Scientist: The target is an aminomethyltransferase folate-binding domain-containing protein from Pseudoalteromonas.

Its sequence is: MAIQSVFFARHQGVNSASSNTFVSAHEQVIDLGGSEVLLFLKSLRDCTLNWAKQPGMAVRYQLDTVSFDAFFFSDSALRLVTTEADKLMPILNSASERFDVDVLPRPELQSLHFQGPAACDFLQHQFSLFSGMALGRVEQHYGVQRNDYFVVASAAEQQFYRVFARSSALDTLKQQLVDAHFNPKADAA

The starting minibinder is: SREAQRKFQRNLVKNFLKKNKDSKLSKEELAVEAVALYGKLFGFTEEDKALFAEVFLEYVAKQ

Colleague: All structures and changes in binding here are computed predictions, not measurements.

Scientist: What does N11L do in the binder's first helix?

Colleague: Its predicted effect is strongly negative. N11 hydrogen-bonds to the target's G33 backbone and to D100 and D102, while the leucine design cannot be placed reliably. Leucine's side chain forms no hydrogen bonds, so it probably leaves those polar groups unsatisfied.

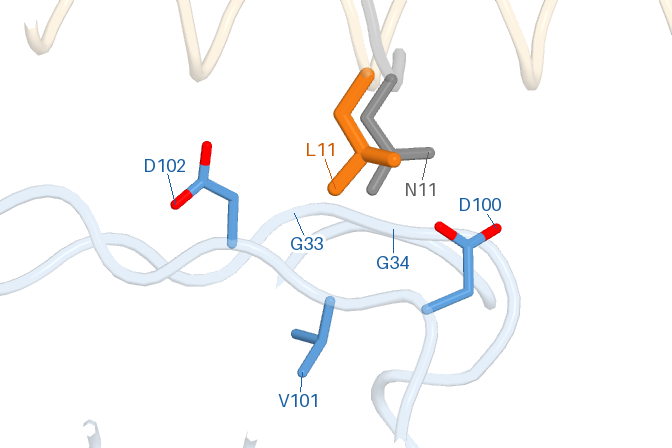
N11L near target G33, D100 and D102, with the old side chain gray, the new one orange and target residues blue. Dashes in these pictures mark polar contacts in a single prediction; the text goes by what most predictions agree on, which may be fewer bonds.

Scientist: And N11I together with F44L, in the binder's loop?

Colleague: The predicted effect is negative. Isoleucine cannot supply N11's hydrogen bonds either, and the original F44 only grazes target R106. The new binding geometry is uncertain, and this design alone cannot separate the mutations.

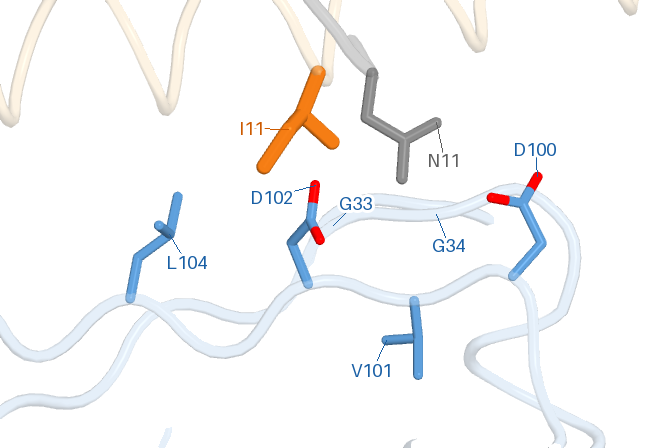
N11I beside target G33, D100, D102 and L104.

Scientist: How about K14H, further along the first helix?

Colleague: That has a negative predicted effect. K14 forms a salt bridge with target D100, whereas histidine finds no lasting contact. Being shorter and mostly uncharged, it is presumably a poorer partner for the carboxylate.

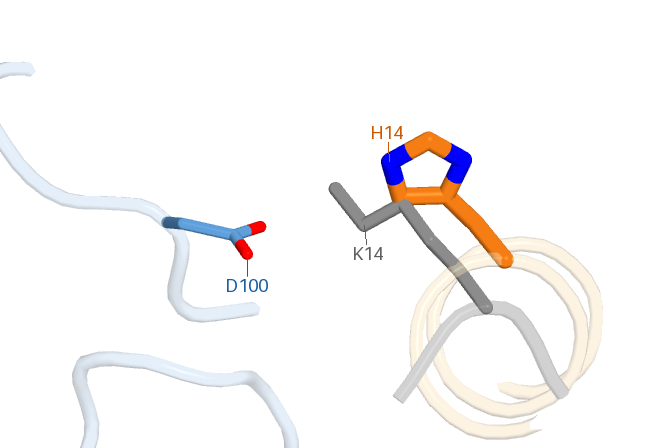
K14H with target D100.

Scientist: What happens with N11I alone?

Colleague: The predicted effect is large and negative. As with leucine, the hydrogen-bonding amide is gone and no dependable pose emerges, suggesting that this site needs polar chemistry. The milder loss in the paired design hints that F44L offsets some damage, though the contacts don't show how.

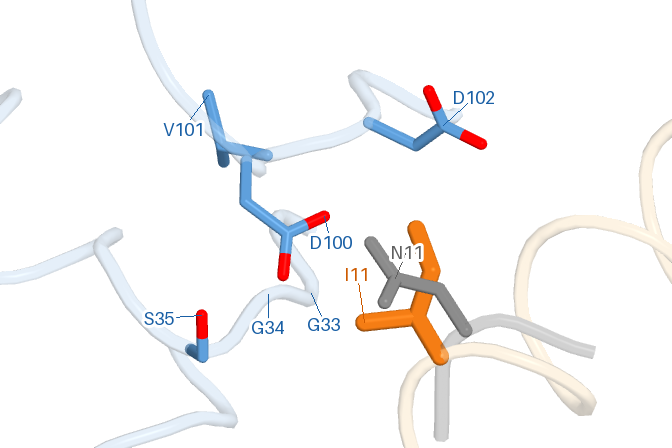
N11I among target G33, S35, D100 and D102.

Scientist: What about T45W in the binder's loop?

Colleague: It comes out negative in the prediction. Threonine and tryptophan both rest against target R166, so the contacts don't explain the difference. The bulky ring may be awkward for the loop to accommodate.

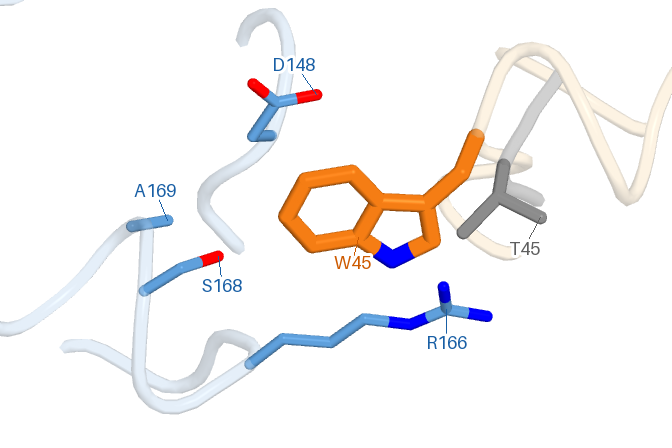
T45W near target D148, R166, S168 and A169.

Scientist: Suppose the second helix takes L41E and F42K together.

Colleague: Then the predicted effect is heavily negative. Binder L41 leans on target F73, and F42 fits against D31, F73 and A77 while its backbone hydrogen-bonds to R79 and R106. The charged design has no trustworthy placement. Burying charges against F73 and A77 is probably costly, though neither mutation can be blamed individually.

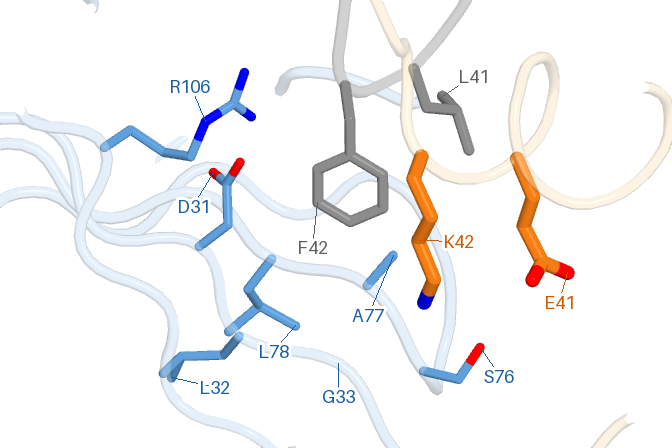
L41E and F42K with target D31, A77 and R106.

Scientist: How does F8M fare in the first helix?

Colleague: Its predicted effect is negative. F8 lies across target D31, L32, G33, D102 and L104, and with methionine the binder's position becomes uncertain. A flat, rigid ring likely covers these strands better than a flexible chain.

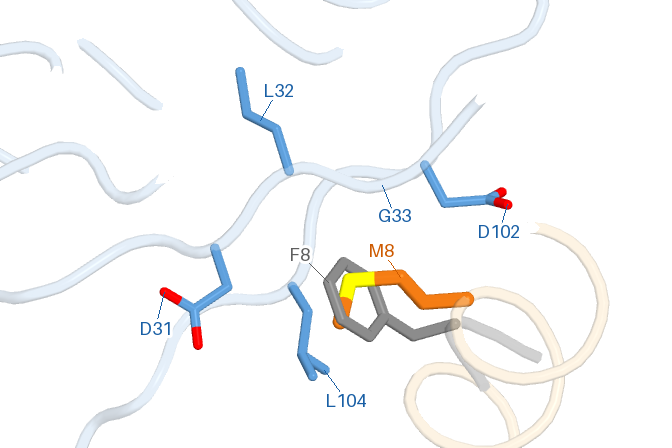
F8M against target D31, L32, G33, D102 and L104.

Scientist: And L41V with F42Y?

Colleague: The predicted effect is about neutral, so the starting design remains the incumbent. Valine still meets target F73. Tyrosine keeps the contacts with D31 and A77 and the backbone bonds to R79 and R106, but trades F73 for a hydrogen bond to the L32 backbone. Gains and losses may cancel.

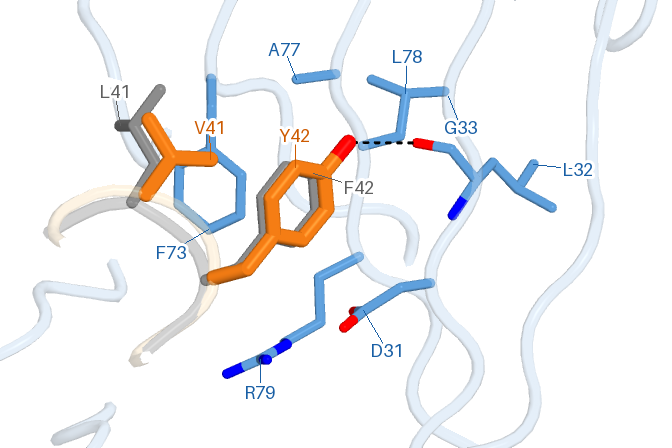
L41V and F42Y with target D31, L32, F73 and A77.

Scientist: What does L12Y do in the first helix?

Colleague: It has a strongly negative predicted effect. L12 only brushes target G33 and S76, yet the tyrosine design cannot be positioned with confidence. Perhaps the larger ring lacks room, or disturbs the binder's own helix packing.

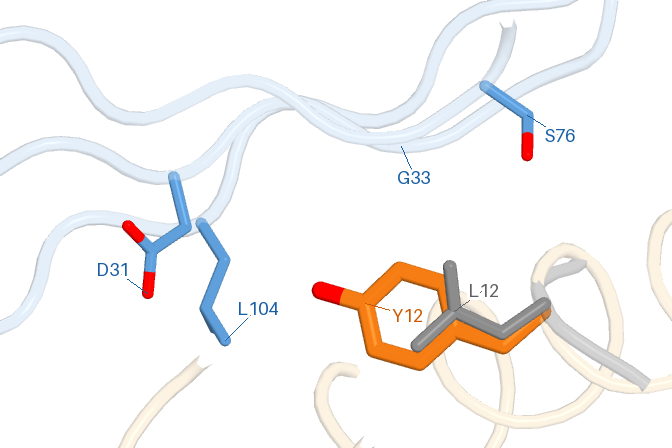
L12Y laid onto the earlier design's pose, near target D31, G33, S76 and L104.

Scientist: What about L41F?

Colleague: The predicted effect is strongly positive, and this design becomes the incumbent. Where leucine reaches only target F73, phenylalanine also lies against S74 and A77. The broader aromatic face seems to cover this patch of strands more completely.

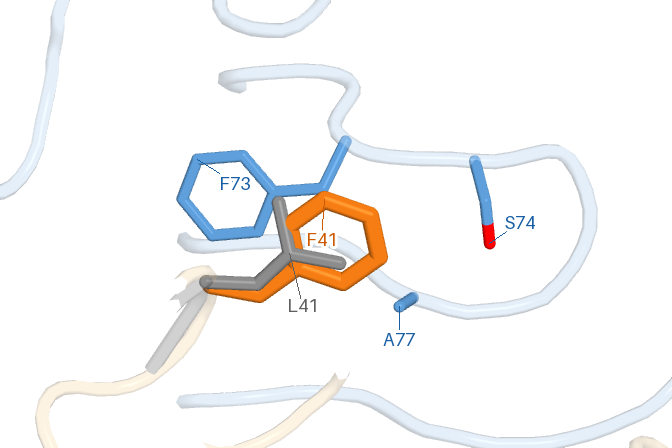
L41F with target F73, S74 and A77.

Scientist: Keeping F41, what comes of Y38Q in the same helix?

Colleague: A large negative effect is predicted. Y38 sits against target A77, while glutamine holds no steady contact. Binder F41 leaves target F73 and S74 and meets P55, and binder N11 stops resting on D102. New contacts, from binder Q5 to target L104 and from the binder's G43 backbone to R79, apparently don't compensate. The tyrosine may help seat the whole interface.

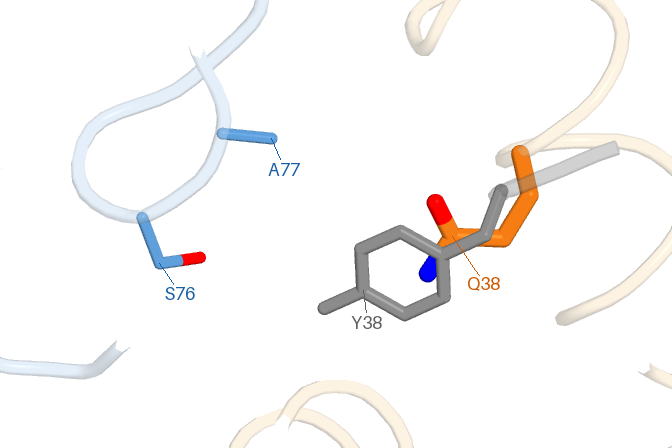
Y38Q beside target S76 and A77.

Scientist: And Q5L in the first helix with D48E in the third?

Colleague: Together their predicted effect is positive, so both join the incumbent. Binder position 5 skims target L104 before and after. E48 retains the salt bridge to target R166, though it sits near the like-charged E108, and binder K19 gains a hydrogen bond to target S76. Both new residues generally suit helices, which may help, but neither the contacts nor this paired design singles out a cause.

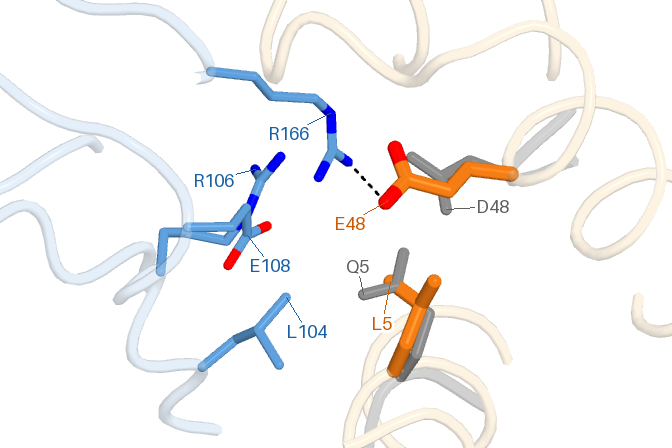
Q5L and D48E with target L104, R106, E108 and R166.

Scientist: What does F41L do on this background?

Colleague: The predicted effect is negative, and F41 stays. Leucine keeps target F73 but gives up S74 and A77, supporting the idea that the ring's wider coverage matters.

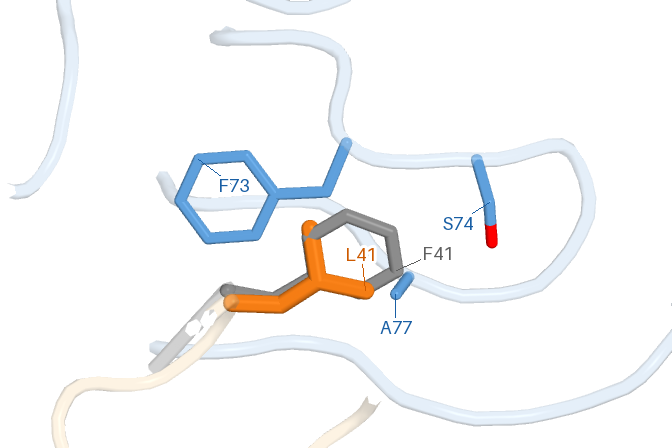
F41L with target F73, S74 and A77.

Scientist: How about N15T in the first helix?

Colleague: Its predicted effect is positive, making this the new incumbent. Asparagine simply touches target S35, while threonine also hydrogen-bonds to its backbone. Binder L12 settles against target G33, and binder Y38 meets A77 and hydrogen-bonds to S76. The binder loses K14's salt bridge to D100 and K19's bond to S76, so the benefit may come from a snugger overall fit.

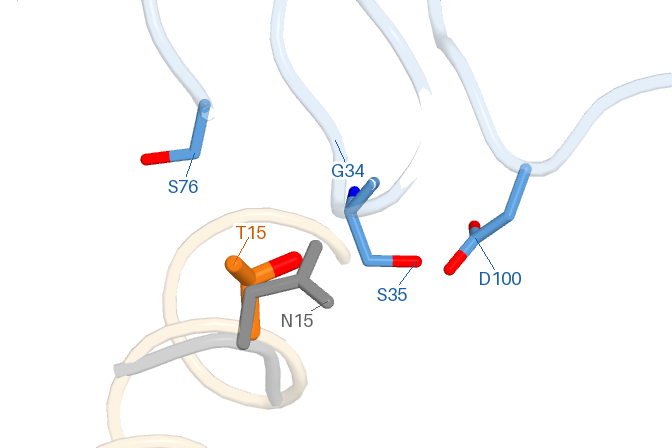
N15T near target G34, S35, S76 and D100.

Scientist: And L12P?

Colleague: That is predicted to have a negative effect, so the incumbent stands. Proline loses leucine's contact with target G33. Binder K7 also loses its salt bridge to D102, and N11 its bond to G33 and its packing against D102, although binder F8 picks up target V103. Proline lacks a backbone amide hydrogen and probably distorts the helix carrying these binder residues.

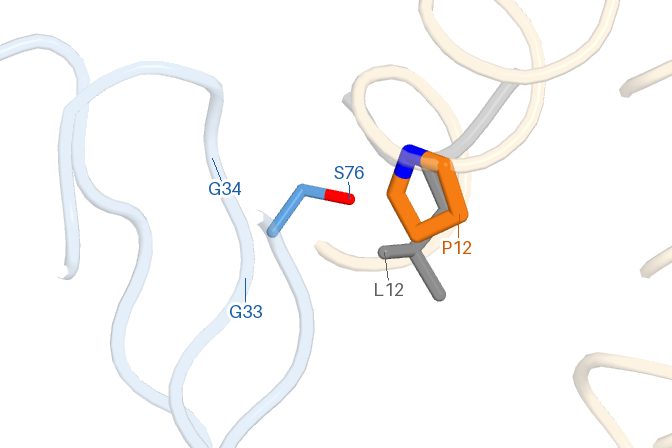
L12P beside target G33, G34 and S76.

Scientist: Which design comes out best overall?

Colleague: The one carrying Q5L, N15T, L41F and D48E. Their combined predicted effect is strongly positive relative to the start, and the interface is modelled with confidence.

Its sequence is: SREALRKFQRNLVKTFLKKNKDSKLSKEELAVEAVALYGKFFGFTEEEKALFAEVFLEYVAKQ

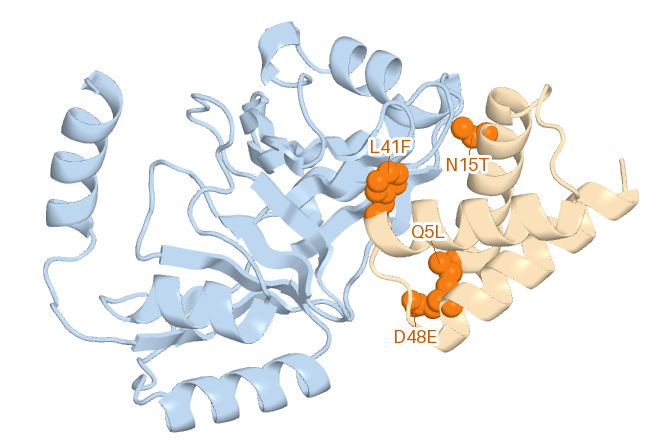
The whole final complex, with the target pale blue, the binder pale orange and side chains that differ from the start as orange spheres.

Scientist: So what does this target want from a binder?

Colleague: The predictions favor aromatic rings laid against its strands: binder F8 over target D31 to G33, D102 and L104, F41 and F42 around F73 and A77, and Y38 at S76 and A77. Tyrosine at binder position 42 is tolerated, at least alongside V41.

Beside those rings, they favor compact hydrogen-bonding side chains, with binder N11 engaging the target's G33 backbone and D100, and T15 the S35 backbone. Leucine suits binder position 12, against target G33. Complementary charges complete the interface, pairing binder K7 with target D102, K19 with D75 and E48 with R166. Lysine also outranks histidine at binder position 14, although its salt bridge is absent from the best design.

The predictions disfavor leucine or isoleucine at binder position 11, tyrosine or proline at 12, tryptophan at 45, and the charged pair E41 and K42. They also weigh against trading the rings at 8, 38 and 41 for methionine, glutamine and leucine, respectively.